# Designing a minibinder for a DUF4878 domain-containing protein

The target is a DUF4878 domain-containing protein from a Deltaproteobacteria bacterium.

Target sequence: MTRLRTLAVLATALTTIAAATIARAASTPEDTVRQYLKAMQDQKYDQAYKQISKAMAGGKDAEAWAKEQKYMMQTADVKIFKFDVYPAKVEGETAKVPNILSSQDKFLNQLGADEYELYTLVKENGDWRINQQEQVDKSDQAKWFTKKAS

Starting binder sequence: QSTLPILSTAELEALSTKDLLAYLVAFTAGDDDPWVRRAVAQIKRRFRADPGSRRVKDAIVQFTLRAQHRERERRA

The two are predicted to dock like this:
């Protein structure tokens, strides 16, 4: 029993260190947006909160923000089918991340038309955080939604 | 976070679609939530395409009621 427990502790510690090292790879601006949208798609609003700036959260804590998000998303029956994140344009501690959102809801987007989006990210304590979202006009789509660099 | 008065359903329905849209835009102007920003943009596009649409007005009313509910919770 003692030898088996000693081996299990060492194996667990080694596995934990390796997993922690891999899991600590810095998130890119693109991955920050992907993680936000995946969390929203999965209705994991506490996880989505981790990807947004304090300003975007309106000064709310995770519980208050998640409650509001849940209300807004569920009362409109929002379904996110897919998101396609395009390469960021990074300028110092600000980044612009384009995305195509495929979603539907029961009031405004009943047919599931795609939305062309631009996220503005800022750094907070060394981490990329979503600070703003806007729609991209058709005239600007070529600027942001070109083929990824070959 | 709005300082505009919260209007009843009857008051919202009494506005023209144009005035209702202007109220919604002003009511949500300081709200950076992506769902709010996306919805307002969708409404503007639909209003532009068919300003007289009853379905567009109904959609604005329904979204405005949700935005007002959220603001009412914040003020409480």
């Amino acid at each position: 029993m003692t030898r088996l427990r000693t081996l299990a502790v060492l194996a667990t510690a080694l596995t934990t260190i390796a997993a922690a090292t891999i899991a600590r790879a810095a998130s890119t601006p693109e991955d920050t947006v992907r993680q936000y949208l995946k969390a929203m798609q999965d209705q994991k609003y506490d996880q989505a909160y981790k990807q947004i700036s304090k300003a975007m959260a309106g000064g709310k804590d995770a519980e208050a923000w998640a409650k509001e998000q849940k209300y807004m998303m569920q009362t409109a029956d929002v379904k996110i089918f897919k998101f396609d994140v395009y390469p960021a344009k990074v300028e110092g501690e600000t980044a612009k991340v384009p995305n195509i959102l495929s979603s539907q809801d029961k009031f405004l987007n009943q047919l599931g038309a795609d939305e062309y989006e631009l996220y503005t990210l800022v750094k907070e304590n060394g981490d990329w955080r979503i600070n703003q979202q806007e729609q991209v006009d058709k005239s600007d789509q070529a600027k942001w939604f070109t083929k990824k660099a070959s | 976070q709005s300082t505009l008065p919260i209007l009843s359903t009857a008051e919202l329905e009494a506005l023209s679609t144009k005035d209702l849209l202007a109220y919604l835009v002003a009511f949500t102007a300081g709200d950076d939530d992506p769902w709010v920003r996306r919805a307002v943009a969708q409404i503007k596009r639909r209003f532009r395409a068919d300003p007289g649409s009853r379905r567009v007005k109904d959609a604005i009313v329904q979204f405005t009621l949700r935005a007002q509910h959220r603001e009412r919770e914040r003020r409480a």

All structures and binding effects described here are predicted by computation, and none has been measured.

1. What does R66→I, in the binder's fourth helix, do? It is predicted to boost binding greatly. Arginine hydrogen-bonds to target T75 and lies against Y71 and F107, but its positive charge sits near target K106. Isoleucine rests on target M72 and T75, while binder A59 and F63 gain contact with target F107, and binder R46 with target L108. Less repulsion and a better nonpolar fit probably outweigh the lost hydrogen bonds. This variant becomes the parent, the best design so far, on which each step builds until another ranks better.

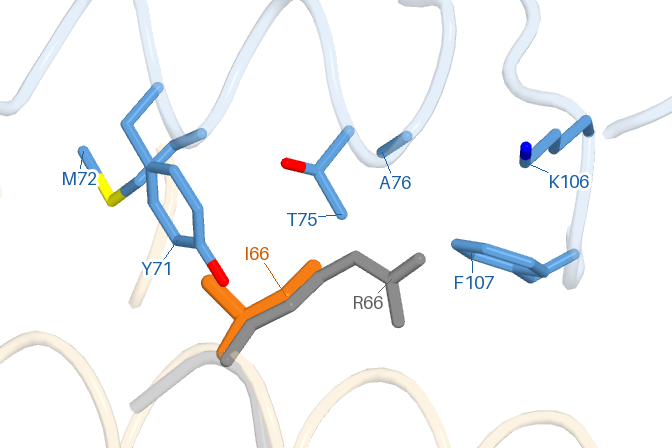
R66→I, with the old side chain in gray, the new in orange, and target residues including M72, T75 and K106 in blue. Here and below, any dashes link polar atoms that lie close in one sampled model; some don't hold up in repeat predictions, and the text doesn't count them.

2. How do R37→T, R46→L and I66→M fare together? They rank worse, so the parent stays. Position 37 only grazes target Q133 either way. Leucine at 46 still touches target L108 but cannot make arginine's hydrogen bond to its backbone. Methionine at 66 trades target M72 for Y71, A76 and F107, while binder F63 loses its hold on target F107 and L108. That loosened packing may explain the loss, though no mutation is tested alone.

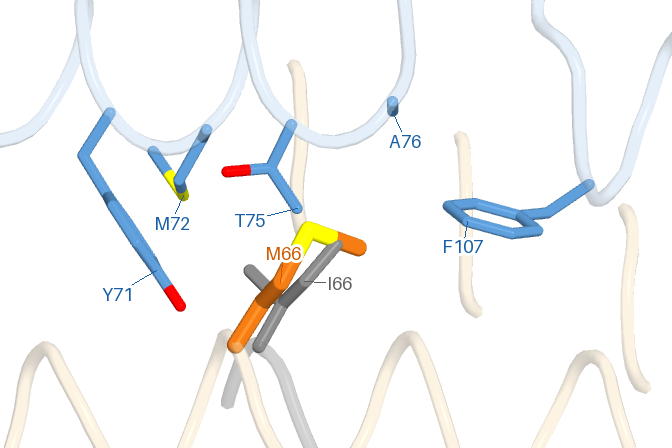
I66→M among target Y71, M72, T75, A76 and F107.

3. What follows from D32→R, in the loop before the binder's third helix? The result is a predicted gain, and R32 is carried forward. Aspartate hardly reaches target M56, whereas arginine lies along target A55 and M56 and hydrogen-bonds to the backbone of N131. This spot seems to suit a long side chain with a nonpolar stem and a tip that donates hydrogen bonds.

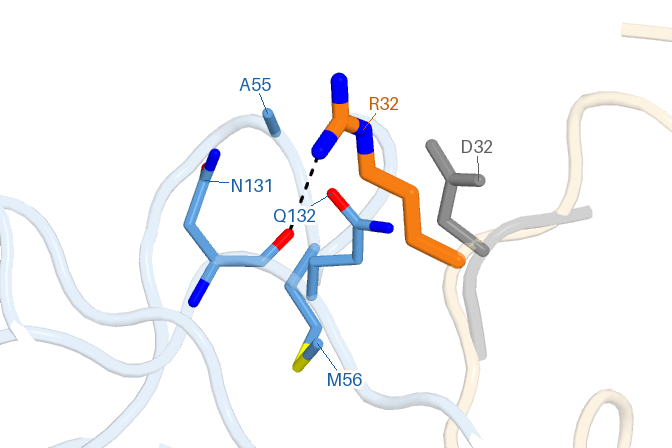
D32→R beside target A55, M56 and N131.

4. Where do I66→M, H69→F and R70→Y leave the design? It comes out behind in the prediction, and the mutations are dropped. Methionine adds contact with target Y71 and F107, and phenylalanine meets Y71 as histidine does. Tyrosine at 70 gives up the salt bridge to target E68 and the contact with M72. The missing charge pair is a plausible cost, but I66→M, shared with step 2, may also contribute.

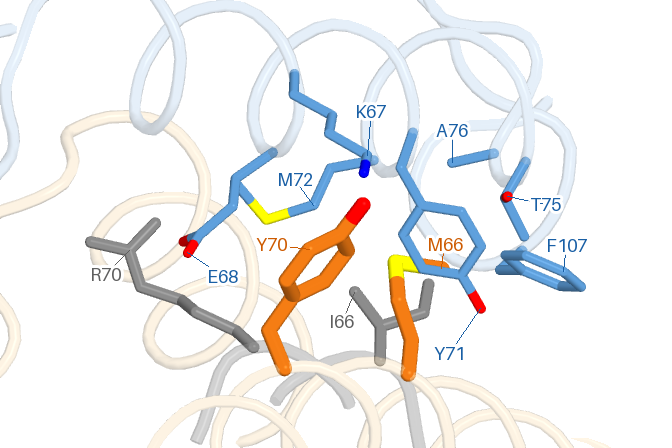
I66→M and R70→Y near target E68, Y71, M72 and T75.

5. What happens with Q42→R, A59→G and F63→Y? The set is computed to be favorable and joins the parent. Glutamine at 42, in the third helix, hydrogen-bonds to target E115, while arginine forms salt bridges with both D105 and E115. Tyrosine at 63 keeps the ring against target F107 and L108 and adds hydrogen bonds to D105 and the L108 backbone. Glycine at 59 largely withdraws from target L108. The new polar contacts are the likeliest source of the gain, although their shares cannot be separated.

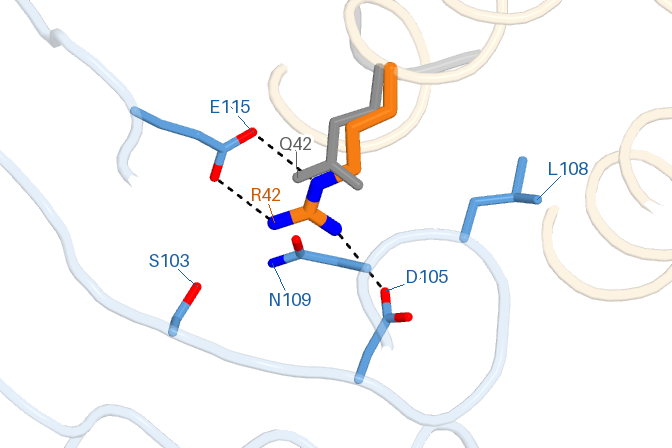
Q42→R with target S103, D105, N109 and E115.

6. What is the effect of R42→A, Q62→H and I66→L? Together they are predicted to diminish binding, and none is kept. Alanine removes the salt bridges to target D105 and E115, and binder Y63 loses its hydrogen bond to the target's L108 backbone. Histidine at 62 preserves contact with target F107, while leucine at 66 shifts from target M72 to Y71. Depriving the acidic patch of its arginine is the most evident cost, though the altered shape at 66 could matter too.

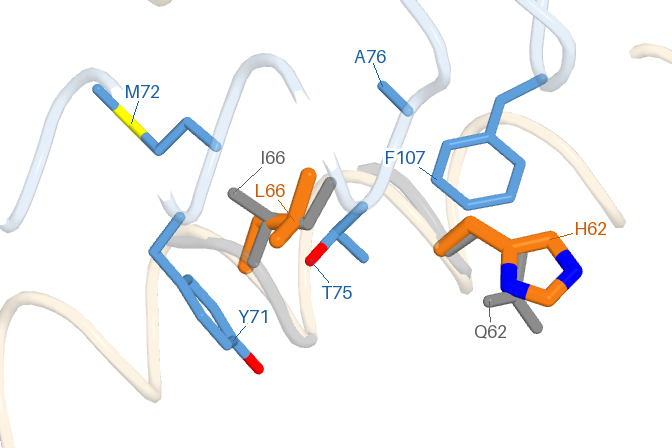
I66→L and Q62→H near target Y71, M72, T75 and F107.

7. How does a variant with R32→D, W35→R and H69→R compare? It ranks far worse and is set aside. In the parent, R32 lies on target A55 and M56, W35 on target M73, A76 and V78, and H69 on target Y71. The variant cannot be placed reliably on the target, so its contacts are unknown. R32→D reverses the gain of step 3, and a charge at 35 probably suits the nonpolar patch poorly.

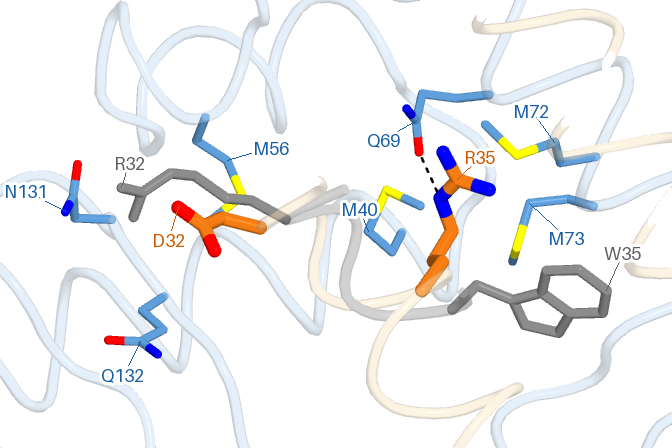
W35→R and R32→D, shown with target M56, M72, M73 and N131.

8. What comes of R32→F, D33→N and I60→L? They bring a predicted loss, leaving the parent in place. Phenylalanine covers target A55 and M56 but cannot hydrogen-bond to the N131 backbone. Asparagine at 33 retains the hydrogen bond to target Q69, and position 60 remains at the fringe of target L108. Binder Y63 also loses its bond to the L108 backbone. Nonpolar contact alone may be insufficient at 32, though the other mutations cloud that reading.

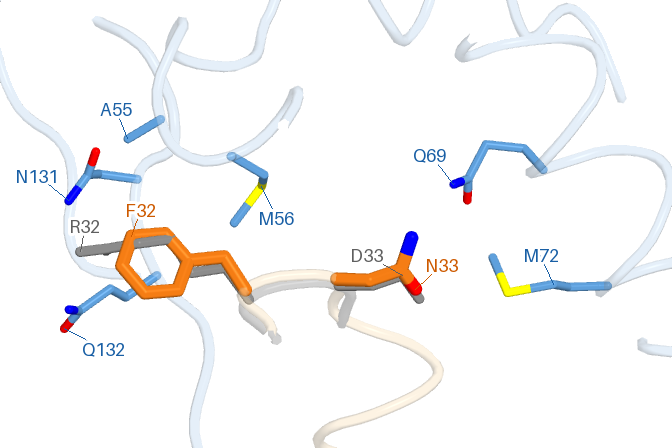
R32→F and D33→N beside target A55, M56, Q69 and N131.

9. Does R70→K change the prediction? The variant ranks about the same, and the parent keeps arginine. Lysine makes the same salt bridge to target E68 and likewise leans against M72. Either long, positively charged side chain appears able to serve here.

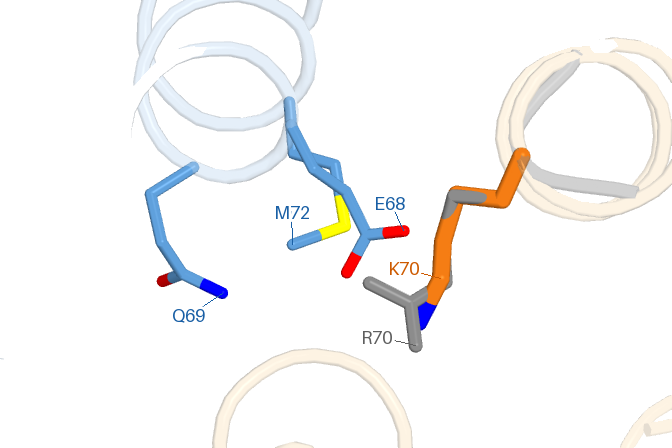
R70→K with target E68, Q69 and M72.

10. What about R55→M, in the fourth helix? Predicted binding is essentially unchanged, and the mutation is not adopted. Both side chains merely brush target L108, so in this parent there seems to be little contact at stake.

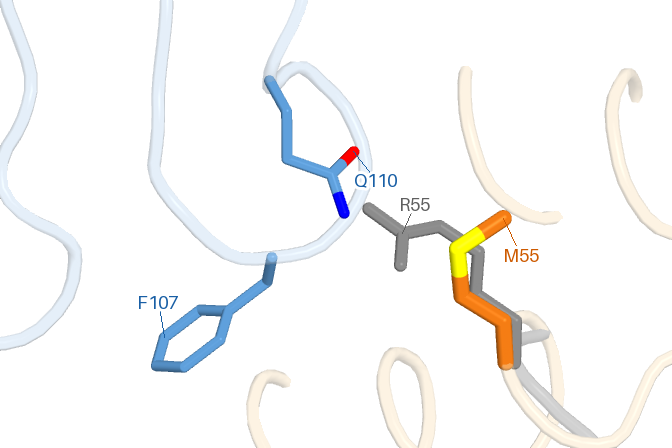
R55→M near target F107 and Q110.

11. How do R32→V, R55→S and G59→L perform? The combination is computed to be unfavorable and is discarded. Valine touches target M56 but loses A55 and the hydrogen bond to N131, and serine at 55 makes no lasting contact. Leucine at 59 reaches target F107, while binder R46 and Y63 lose their hydrogen bonds to the target's L108 backbone. The short side chain at 32 could be responsible, as could bulk at 59 disturbing the fit of this target loop.

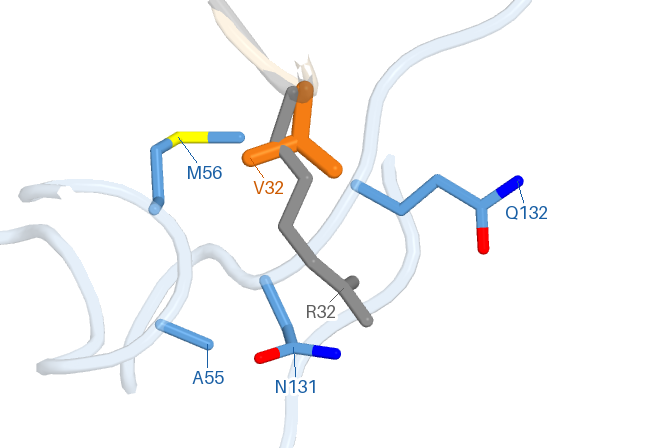
R32→V beside target A55, M56 and N131.

12. What do L15→M, R46→A and Q62→H do together? They come out about level in the prediction, so the parent stands. Position 15 has no stable contact with the target, and histidine at 62 meets target F107 as glutamine does. Alanine at 46 loses the hydrogen bond to the target's L108 backbone, apparently at little cost. This points toward R42→A or I66→L, more than Q62→H, as the cause of the loss in step 6.

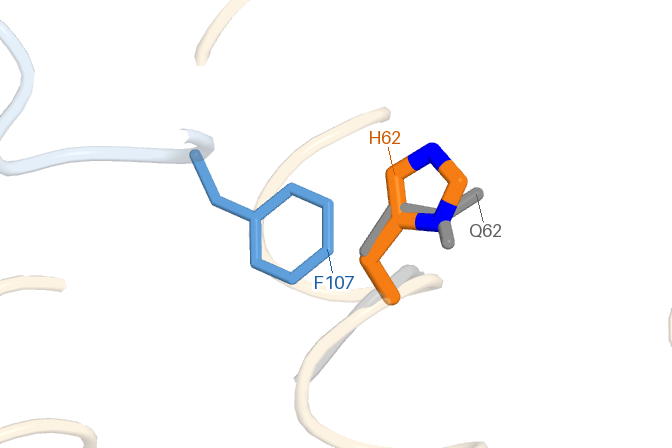
Q62→H next to target F107.

13. Where does a design with W35→F, I43→A and R70→K land? It comes out ahead in the prediction and becomes the parent. Phenylalanine keeps tryptophan's contacts with target A76 and V78 and exchanges M73 for M72. Position 43 only skims target L108 before and after, and lysine at 70 maintains the salt bridge to target E68. Since R70→K alone is neutral in step 9, the gain probably comes from the smaller ring's fit at 35, from I43→A, or from both.

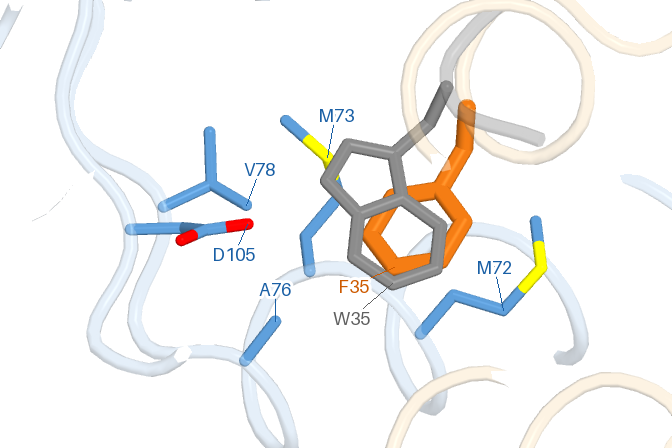
W35→F among target M72, M73, A76 and V78.

14. What results from F35→E, A41→R and G59→L? The predicted loss is large, and the parent is retained. Glutamate touches target M73 but abandons M72, A76 and V78. Arginine at 41 adds a salt bridge to target E115 and a hydrogen bond to Q133, yet these do not rescue the set. Leucine at 59 again meets target F107, while binder R46 and Y63 lose hydrogen bonds to target L108 and D105, respectively. As in step 7, a charge facing the nonpolar patch is the leading suspect.

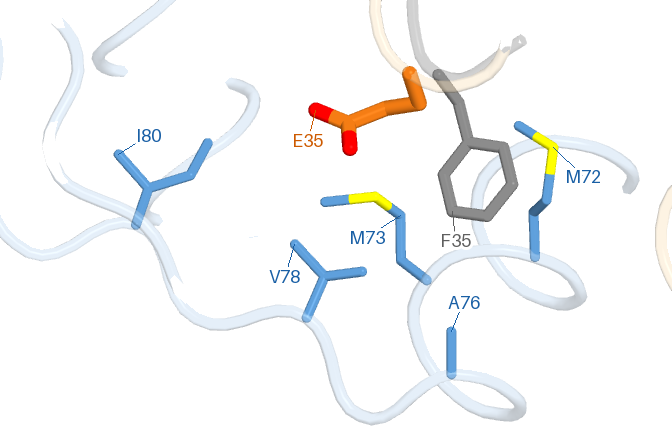
F35→E with target M72, M73, A76 and V78.

15. Does E73→Q, near the binder's C-terminus, make a difference? It is computed to be roughly neutral and is not carried forward. Glutamate has only glancing contact with target K67, and glutamine has no persistent partner. The opposite charges are probably too loosely paired to contribute much.

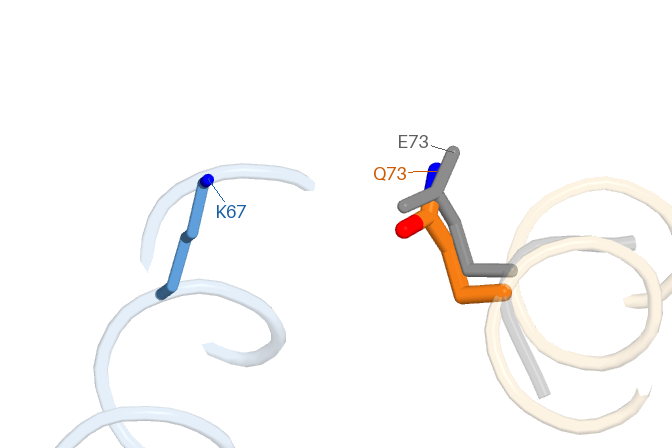
E73→Q near target K67.

16. How does R46→A fare by itself? It ranks about even with the parent, which keeps R46. Alanine remains in contact with target L108 but loses the hydrogen bond to its backbone. In agreement with step 12, that bond appears dispensable.

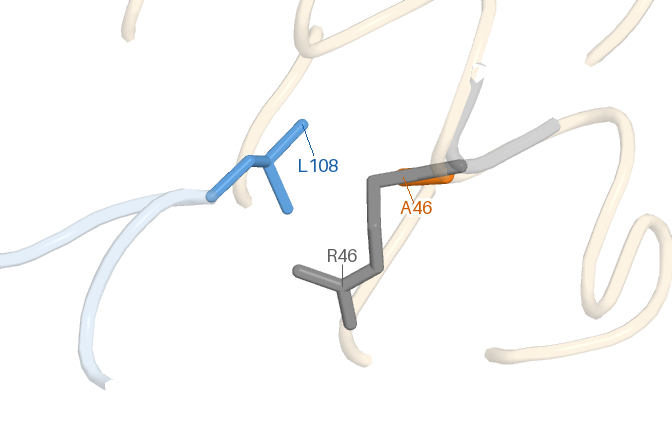
R46→A beside target L108.

17. What do G59→M, Q62→L and K70→Y bring? They are predicted to diminish binding, so the parent is unchanged. Methionine at 59 and leucine at 62 both rest against target F107. Tyrosine at 70 still touches target E68 but loses the salt bridge and the contact with M72. The parallel with step 4 suggests that positive charge matters at 70, although added bulk at 59 is another possible cause.

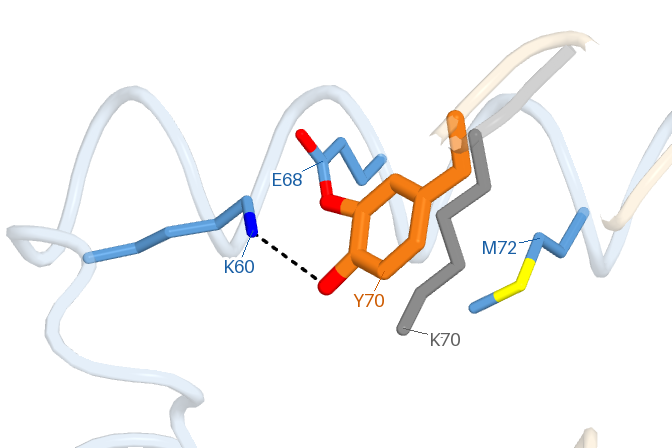
K70→Y with target K60, E68 and M72.

The best design overall is that of step 13, which ranks far better than the start in the prediction. It carries D32→R, W35→F, Q42→R, I43→A, A59→G, F63→Y, R66→I and R70→K.

Final binder sequence: QSTLPILSTAELEALSTKDLLAYLVAFTAGDRDPFVRRAVARAKRRFRADPGSRRVKDGIVQYTLIAQHKERERRA

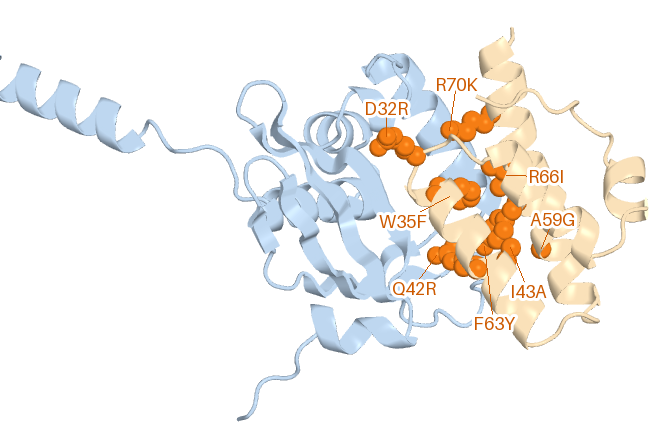
The final complex, with the target in pale blue, the binder in pale orange and the side chains that differ from the start as orange spheres.

Against this target, the predictions favor nonpolar side chains facing the surface formed by Y71, M72, T75, A76 and V78. Isoleucine at binder position 66 has the clearest support, and phenylalanine at 35 belongs to a favorable set. Around them, the favored side chains match specific polar groups: arginine at 32 for the target's N131 backbone, arginine at 42 for target D105 and E115, tyrosine at 63 for the target loop bearing D105, F107 and L108, and lysine or arginine at 70 for target E68. Binder R38 and R45 also form modelled salt bridges, to target E117 and E115 respectively, but no step tests them.

The predictions disfavor arginine at 66 and aspartate at 32. Charge at 35, alanine at 42, bulk at 59, tyrosine at 70, nonpolar residues at 32, and methionine or leucine at 66 also look best avoided, though each is seen only alongside other mutations. Alanine at 46, methionine at 55 and glutamine at 73 make little predicted difference.